A tryptophan sits on one helix of the target, followed directly by an arginine, so that a broad aromatic ring lies beside a positive charge. The target is an MmcQ/YjbR family DNA-binding protein from Alphaproteobacteria, and the binder is a nanobody. Every structure here is computed, and every gain, loss or tie is an estimate rather than a measurement.

Target sequence: MPSTPEEVRRLAGSLPEVTEGAHNGHPDFRILGRIFATLWVEEERLVLRLSHAQQVEWIEAEPNLFEAVDGAWGRRGWTSLTLWEADEDRLAAALLAAWREVAPAAYDQL

Starting nanobody: QVQLVESGGGLVQAGGSLRLSCAASGSISAKNVMGWYRQAPGKQRELVAAIFSSGFIYYADSVKGRFTLSRDNAKNTVYLQMNSLKPEDTAVYYCNVDTRGEYWGQGTQVTVSS

Structure prediction before any mutation:
């Protein structure tokens, strides 16, 4: 079953210390104030921060689902997930991975 | 602080079953994501199954239909029932709790012989 923007909000909200905000009119998801994902509702895409290793591995395994964001952001691990290509399991795994990538820095700033 | 105690690993023939347990104590709640990762020699640690605070349960494609994750909130314990085990399931299995800091167990070896 394809994922939707509503499902993104539901799953992201089930992660510890996550809040929803907005950036330039697009919903984003933050762990203690640090953005780990942004939601592009009209494009049905979720952009999320992965480690470089995960980004390479996941794009290689599922190039229809994942692609690096263009330019410097992509080189920093920001990765686009196409929602209609993702089932709930892939969406959940992606959100958790992004949360885990950003969480250490978020907790350190406390 | 969180302490994790894993148990249930061992040696089993292909097609067999094992049940892993992970008891967590310390500063945790039902809001924390708990689950299992595994790492085979020379490979990266991979997510196997996780239970989210909403009750949603993730399974990796390689284990879906064969493994069942469950949680006993009263005991802060998660169980991984592993059925129809294959040699490729051989790995060290690590319990994980995502809290303020990442907390991992010592790992428990699962070896599936052909």
């Amino acid at each position: 079953m394809p994922s939707t923007p509503e499902e993104v909000r539901r799953l992201a909200g089930s992660l510890p210390e996550v809040t929803e905000g907005a950036h330039n009119g697009h919903p984003d998801f933050r762990i203690l104030g640090r953005i780990f994902a942004t939601l592009w509702v009209e494009e049905e895409r979720l952009v999320l921060r992965l480690s470089h290793a995960q980004q390479v591995e996941w794009i290689e395994a599922e190039p229809n689902l994942f692609e690096a964001v263009d330019g410097a952001w992509g080189r920093r691990g920001w990765t686009s997930l196409t929602l209609w290509e993702a089932d709930e399991d892939r969406l959940a795994a992606a959100l958790l991975a992004a949360w885990r990538e950003v969480a250490p820095a978020a907790y350190d700033q406390l | 602080q969180v302490q994790l105690v894993e148990s249930g690993g061992g040696l089993v023939q292909a097609g067999g079953s094992l049940r892993l347990s992970c008891a967590a104590s310390g500063s945790i709640s039902a809001k924390n994501v708990m689950g299992w990762y595994r790492q085979a020699p020379g490979k990266q640690r991979e997510l196997v199954a996780a239970i989210f605070s909403s009750g949603f349960i993730y399974y990796a494609d390689s284990v879906k239909g064969r493994f069942t994750l469950s949680r006993d909130n009263a005991k802060n314990t998660v169980y991984l029932q592993m059925n129809s085990l294959k040699p490729e399931d051989t790995a060290v299995y690590y319990c994980n709790v995502d809290t303020r800091g990442e907390y991992w167990g010592q790992g428990t070896q699962v070896t599936v012989s052909s």

Residues are numbered sequentially along each chain, not by an antibody scheme. Mutations always belong to the binder, and each step is compared with the parent, the best design so far. Both chains have an Arg100, so its owner is always stated.

Step 1. If p.Phe52Leu + p.Ser54Thr were built, would it be expected to beat the parent at binding the target?

Prediction: Probably not; it falls short. In the parent's CDR2, Phe52 rests against target Ser14, Leu15, Ala92 and Leu96, while Ser54 only grazes target Ser14. The variant cannot be placed reliably. Leucine may underfill this largely nonpolar patch, but the mutations are not tested separately.

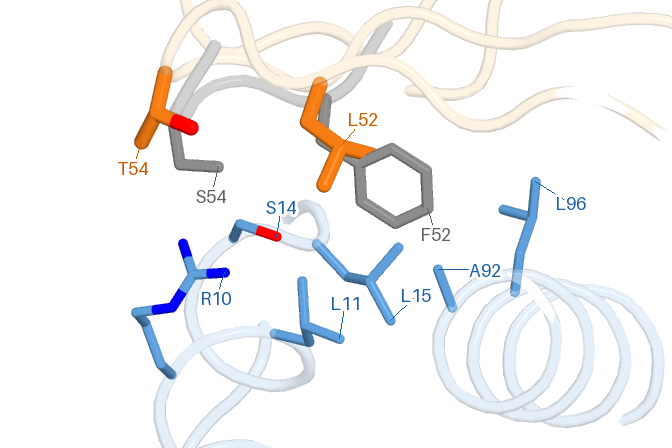
p.Phe52Leu + p.Ser54Thr, laid onto the parent's pose near target Ser14, Leu15, Ala92 and Leu96, with old side chains gray, new ones orange and target residues blue. Each close-up shows one of several predicted models, with close polar atoms joined by dashes; the description keeps to bonds found in a majority of the models.

Step 2. Does p.Asp98Phe bind the target more tightly than the parent in the model?

Prediction: Yes, far more tightly. In CDR3, Asp98 touches only target Trp99, whereas Phe98 reaches target Pro16, Leu96, Trp99 and Arg100. A hydrophobic side chain probably suits these surroundings better than a carboxylate, which is costly to strip of water. Binder Lys31 gains a hydrogen bond to the backbone of target Gly13, although binder Ser53 and Asn96 lose theirs to the target. This variant becomes the parent.

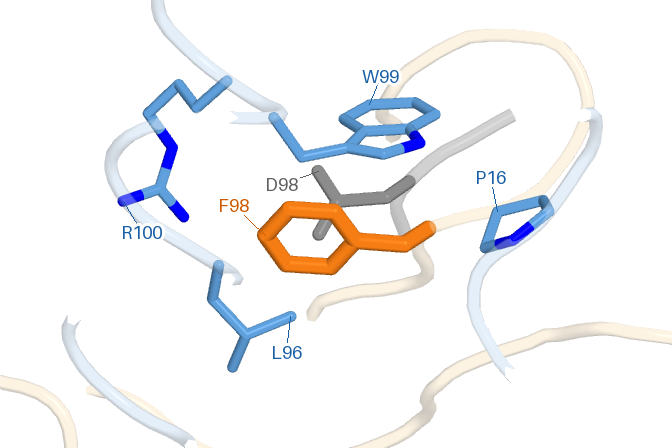
p.Asp98Phe with target Pro16, Leu96, Trp99 and Arg100.

Step 3. Is p.Phe52Tyr predicted to bind more tightly or more loosely than the parent?

Prediction: Much more loosely. Phe52 lies against target Leu15, Ala92 and Leu96, but Tyr52 keeps only Leu15. Binder Tyr37 also loses its hydrogen bond to target Arg100. The sole chemical difference is a hydroxyl, which suggests that the patch lacks either room or a polar partner for it.

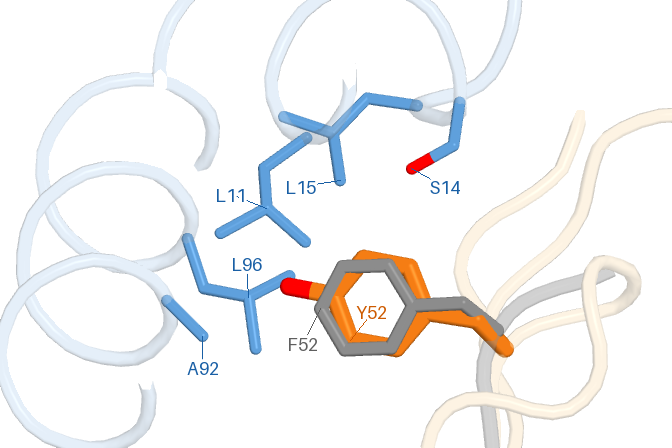
p.Phe52Tyr with target Leu15, Ala92 and Leu96.

Step 4. Would p.Lys31Arg be expected to outdo the parent?

Prediction: Probably not; they are about even. In CDR1, Lys31 hydrogen-bonds to the backbone of target Gly13. Arg31 extends this to the backbones of target Leu15 and Val18, but fits less snugly against Gly13 and Leu15. The extra bonds may simply replace bonds to water. The parent stays.

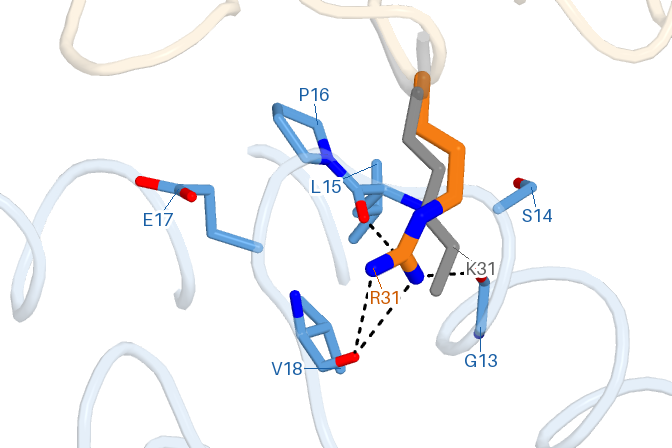
p.Lys31Arg with target Gly13, Leu15 and Val18.

Step 5. Does p.Ser29Arg + p.Ser54Arg tighten the modelled binding?

Prediction: No, it is far weaker. Both serines, in CDR1 and CDR2, merely skim the target. Arg29 forms a salt bridge with target Glu17 and Arg54 leans on target Ser14, but binder Tyr37 loses its hold on target Arg100. New contacts at the rim may not repay a disturbance elsewhere.

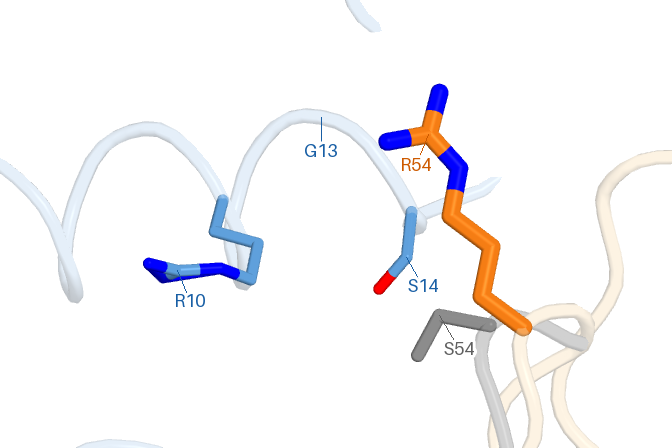
p.Ser54Arg with target Arg10, Gly13 and Ser14.

Step 6. Is p.Lys31Arg + p.Gly101Leu predicted to bind more tightly or more loosely?

Prediction: Much more loosely. Arg31 repeats its backbone bonds. In CDR3, Leu101 settles against target Tyr107, which glycine hardly reaches, while binder Arg100 leaves target Glu17. Since p.Lys31Arg alone is neutral, suspicion falls on the leucine, perhaps because the loop needs glycine's flexibility.

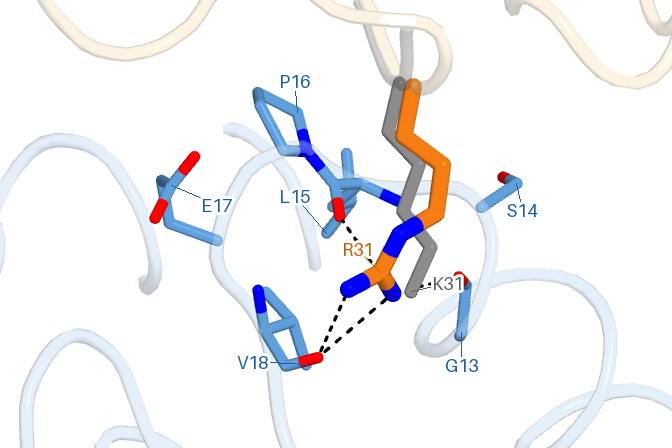
p.Lys31Arg with target Gly13, Ser14, Leu15 and Val18.

Step 7. If built, would p.Phe52Leu + p.Ser53His + p.Arg100Asp be expected to beat the parent?

Prediction: No, it falls far short. Leu52 keeps target Leu15 and Leu96 but loses Ala92, and His53 finds no lasting partner. Binder Arg100 lies against target Glu17 and Tyr107; the aspartate scarcely reaches either and could be repelled by the glutamate. The nanobody shifts, breaking the salt bridge from its Lys64 to target Asp89. No single mutation can be blamed.

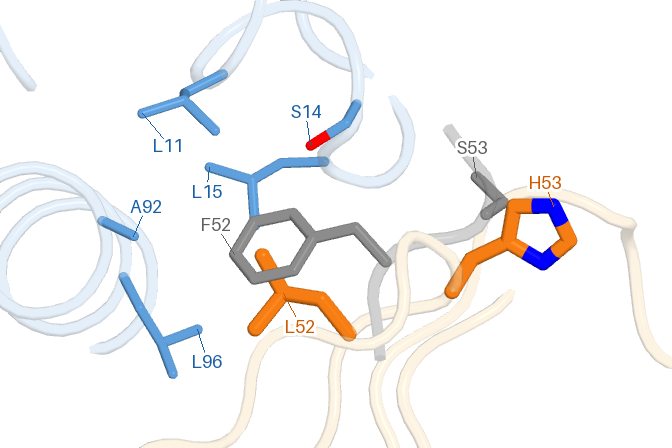
p.Phe52Leu + p.Ser53His with target Ser14, Leu15, Ala92 and Leu96.

Step 8. Does p.Asn32Thr + p.Tyr58Ala + p.Asn96Arg bind more tightly in the model?

Prediction: No, far less tightly. Binder position 32 stays marginal. Ala58 gives up the contact that the CDR2 tyrosine makes with target Asp89, and binder Arg96 brings a positive charge close to target Arg100. Lost packing and repulsion are both plausible causes.

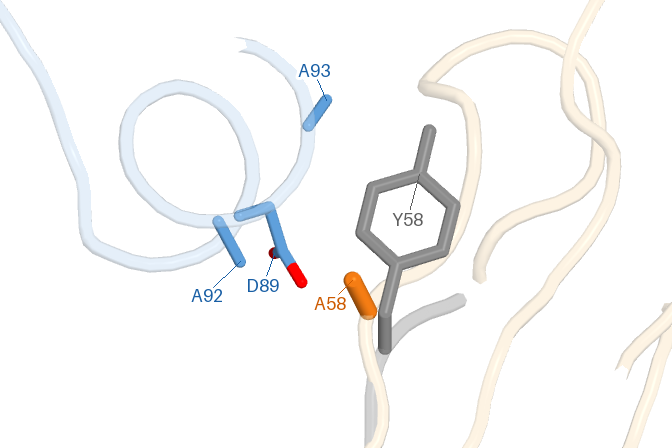
p.Tyr58Ala with target Asp89, Ala92 and Ala93.

Step 9. Is p.Val33Asp + p.Tyr58Arg + p.Asn96Tyr predicted to bind more tightly or more loosely?

Prediction: Much more loosely. The model finds no dependable arrangement, so the new contacts are unknown. In the parent, Val33 of CDR1 touches target Leu96, Tyr58 touches target Asp89, and Asn96 brushes target Arg100. Putting aspartate against a leucine is chemically unpromising, although any of the mutations could contribute.

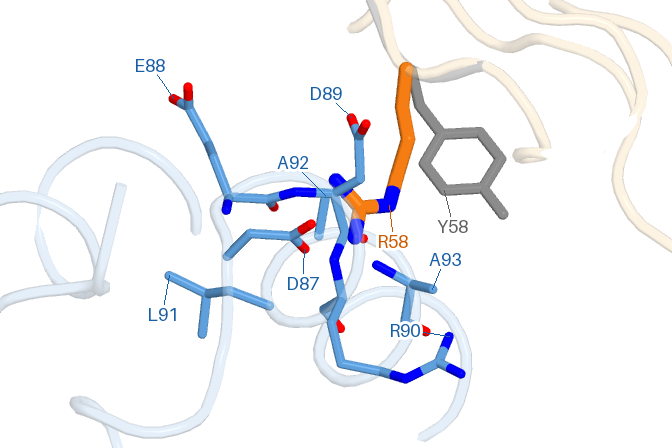
p.Tyr58Arg, laid onto the parent's pose near target Glu88, Asp89 and Ala92.

Step 10. Would p.Lys31Gly + p.Phe56Tyr + p.Arg100Gln be expected to outdo the parent?

Prediction: No, it trails by a wide margin. In CDR2, Tyr56 keeps the phenylalanine's contacts with target Leu11, Glu88 and Ala92 and adds hydrogen bonds to Asp89. However, Gly31 loses the bond to target Gly13, Gln100 lets go of target Tyr107, and binder Val33 and Phe52 both leave target Leu96. These losses apparently outweigh the gain.

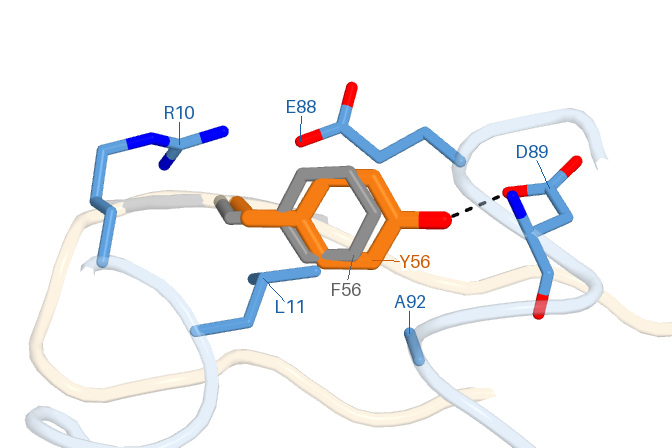
p.Phe56Tyr with target Leu11, Glu88, Asp89 and Ala92.

Step 11. Does p.Thr99Ser tighten the modelled binding?

Prediction: No, it is essentially unchanged. At this CDR3 position, threonine and serine alike only graze target Pro16, Trp99 and Tyr107, so the missing methyl group seems to matter little. The parent stays.

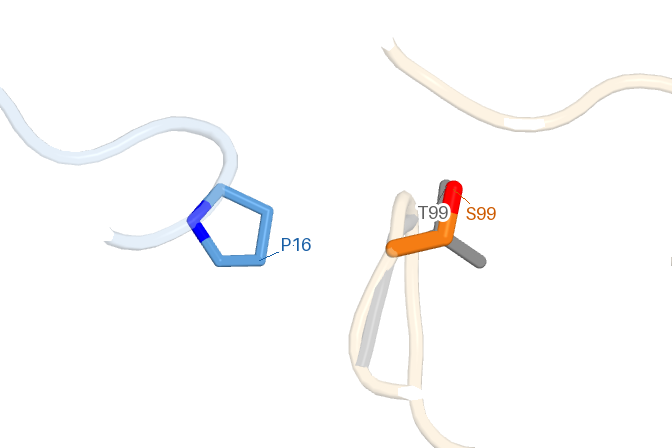
p.Thr99Ser with target Pro16.

Step 12. Is p.Phe52Gln + p.Arg100Phe predicted to bind more tightly or more loosely?

Prediction: More loosely. Gln52 hydrogen-bonds to target Ser14 and keeps Leu15 and Leu96, but loses Ala92. Phe100 leaves target Glu17 and hardly meets Tyr107. As in step 7, which alters both these positions too, the nanobody shifts and its Tyr58 and Lys64 part from target Asp89. One or both original residues may help set the binding orientation.

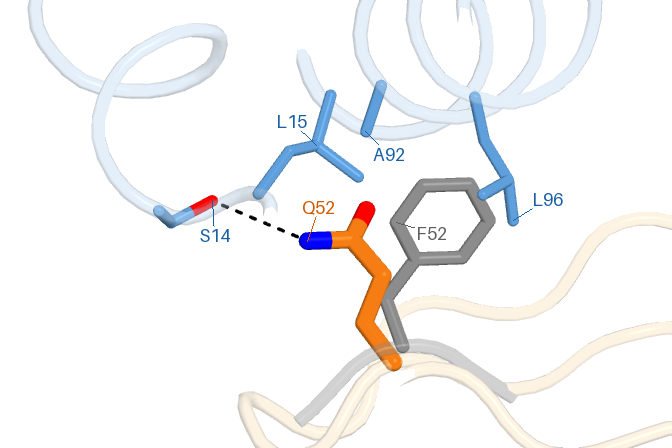
p.Phe52Gln, with the parent laid onto the new pose, near target Ser14, Leu15, Ala92 and Leu96.

Step 13. If built, would p.Phe98Tyr + p.Arg100Gly + p.Gly101Ala be expected to beat the parent?

Prediction: No, it falls far short. Tyr98 retains the ring's contacts and adds a hydrogen bond to target Arg100. Gly100 bonds to target Tyr107 through its backbone but has no side chain to reach Glu17, and Ala101 contributes little contact. Binder Phe52 also slips off target Leu96. Moving the glycine may reshape CDR3, so the tyrosine cannot be judged alone.

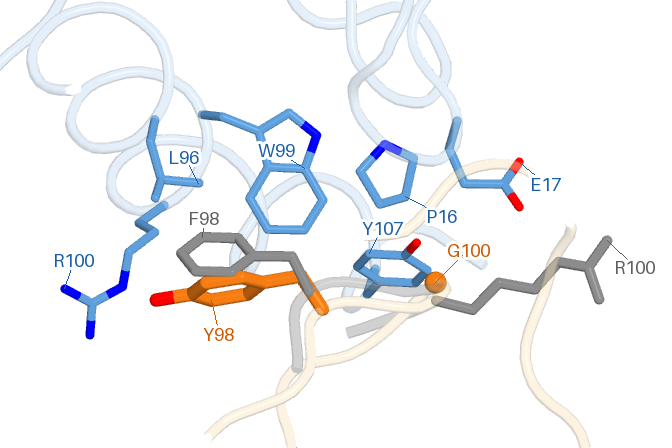
p.Phe98Tyr + p.Arg100Gly with target Glu17, Trp99, Arg100 and Tyr107.

Step 14. Does p.Thr99Trp bind more tightly than the parent in the model?

Prediction: No, far less tightly. Despite its size, the binder's new tryptophan only brushes target Pro16, and binder Tyr37 loses its hydrogen bond to target Arg100. Local contacts hardly explain so large a drop; the bulk may disturb the loop.

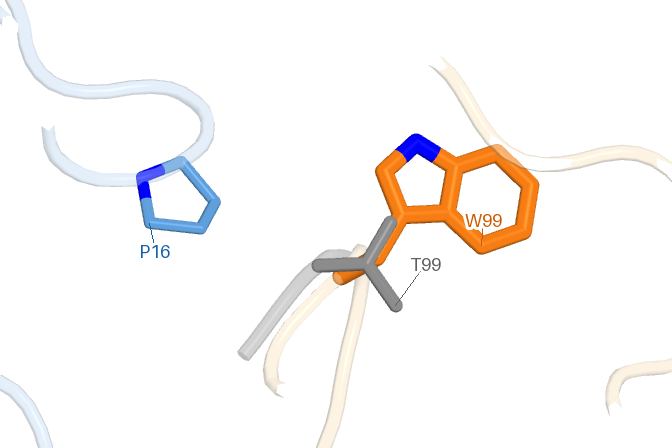
p.Thr99Trp with target Pro16.

Step 15. Is p.Phe56Arg + p.Tyr58Phe predicted to bind more tightly or more loosely?

Prediction: More tightly. Arg56 gives up the ring's contacts with target Leu11, Glu88 and Ala92 and forms salt bridges with Glu7 and Glu88, despite the nearby target Arg10. Phe58 takes over the vacated surface while keeping target Asp89. Binder Phe52 also reaches target Leu11, and the backbone of binder Tyr59 bonds to target Asp89. The pair seems to divide the work, one matching charge and the other covering nonpolar surface, though neither is tested alone. This variant becomes the parent.

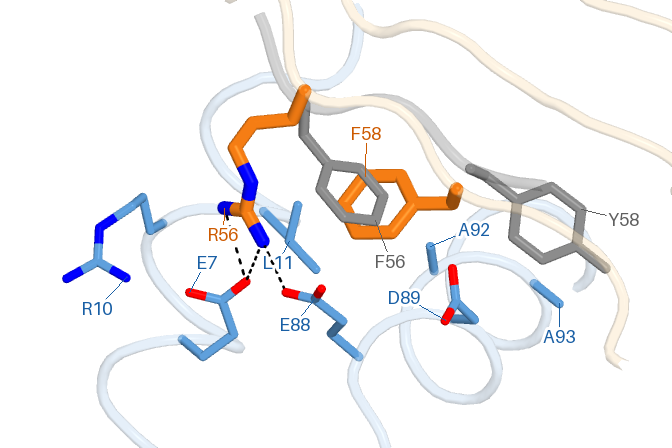
p.Phe56Arg + p.Tyr58Phe with target Glu7, Leu11, Glu88, Asp89 and Ala92.

Step 16. Would p.Ile57Tyr + p.Glu102Gln be expected to outdo the parent?

Prediction: No, it trails badly. No trustworthy placement emerges. In the parent, Ile57 of CDR2 just skims target Asp89, while Glu102 of CDR3 forms a salt bridge with target Arg100. Neutral glutamine cannot supply that charge pairing, a plausible cause, though the bulky tyrosine may share the blame.

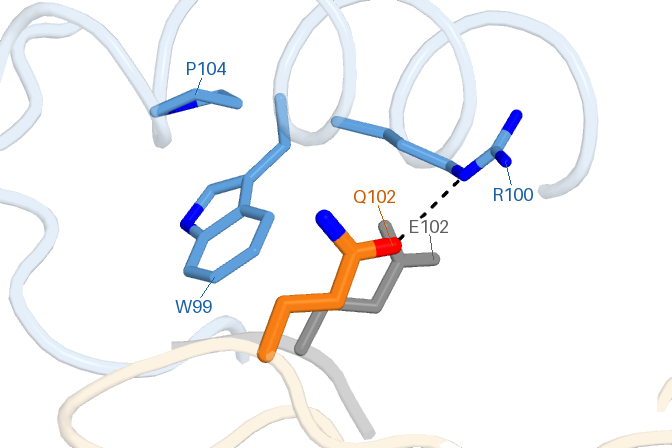
p.Glu102Gln with target Trp99, Arg100 and Pro104.

Step 17. Does p.Arg56His + p.Arg100Asn tighten the modelled binding?

Prediction: No, it is far weaker. His56 touches target Leu11 and hydrogen-bonds to Glu88, but the salt bridges vanish, and binder Phe58 loses both those target residues. Asn100 barely reaches target Glu17. Both mutations withdraw a long, positive side chain from acidic neighbours, which may explain the loss.

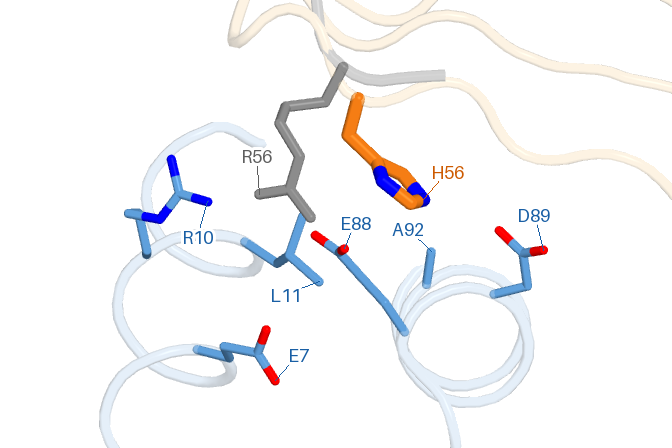
p.Arg56His with target Glu7, Leu11 and Glu88.

Step 18. Is p.Lys31Arg + p.Ile57Thr + p.Phe98Leu predicted to bind more tightly or more loosely?

Prediction: More tightly. Arg31 again bonds to the backbones of target Gly13, Leu15 and Val18, and Thr57 remains peripheral. Leu98 keeps target Pro16, Trp99 and Arg100 but not Leu96, suggesting that this spot accepts a nonaromatic hydrophobe. Binder Phe52 regains target Ser14. Binder Tyr37 loses its hydrogen bond to target Arg100, so that bond appears dispensable. With p.Lys31Arg neutral in an earlier parent, the contacts do not settle where the gain arises. This variant becomes the parent.

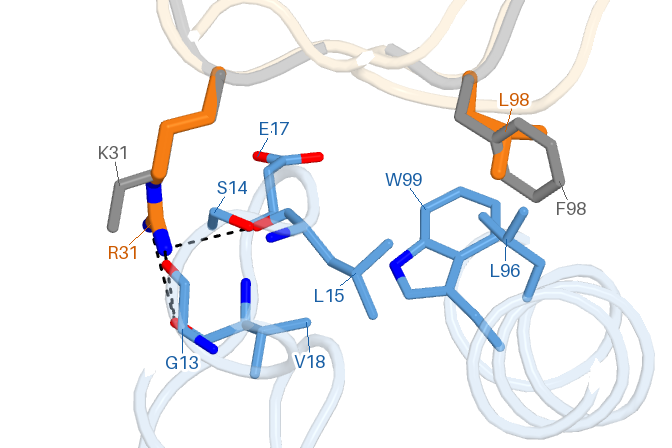
p.Lys31Arg + p.Phe98Leu with target Gly13, Leu15, Val18, Leu96 and Trp99.

Step 19. If built, would p.Thr57Ser + p.Thr99Lys be expected to beat the parent?

Prediction: Probably not; it falls short. Like the threonines they replace, Ser57 only grazes target Asp89, and Lys99 only grazes target Pro16, Glu17, Trp99 and Tyr107, forming no salt bridge. The contacts do not explain the decline.

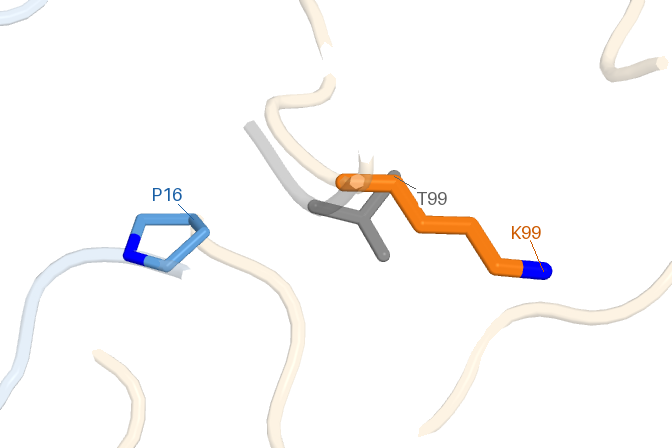
p.Thr99Lys with target Pro16.

The best design is that of step 18, carrying p.Lys31Arg + p.Phe56Arg + p.Ile57Thr + p.Tyr58Phe + p.Asp98Leu relative to the start. It is predicted to bind far better than the starting nanobody, and its interface is modelled with confidence.

Final nanobody: QVQLVESGGGLVQAGGSLRLSCAASGSISARNVMGWYRQAPGKQRELVAAIFSSGRTFYADSVKGRFTLSRDNAKNTVYLQMNSLKPEDTAVYYCNVLTRGEYWGQGTQVTVSS

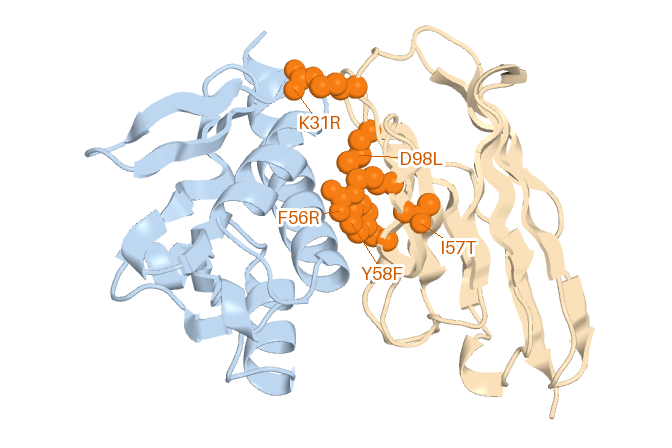
The final complex, with the target pale blue, the binder pale orange and side chains that differ from the start as orange spheres.

The predictions favor a hydrophobic centre with matched charges around it. Binder position 98 wants phenylalanine or leucine against target Pro16, Trp99 and Arg100. Binder Phe52 covers target Leu11, Ser14 and Leu15, Val33 meets target Leu96, and Phe58 spans target Leu11, Glu88, Asp89 and Ala92.

Around these, the models favor binder Arg56 toward target Glu7 and Glu88, binder Arg100 beside target Glu17, and binder Glu102 opposite target Arg100. Lysine or arginine at binder position 31 can bond to the target backbone around Gly13. The framework's Asp61 pairs with target Arg90 and its Lys64 with target Asp87 and Asp89, though neither is varied here.

The predictions argue against a hydroxyl on binder Phe52 and against bulk at binder position 99, where threonine or serine suffices. Less certainly, since these changes come in combinations, they discourage enlarging binder Gly101, replacing binder Arg100, placing a charge against target Leu96 or bringing another positive charge near target Arg100.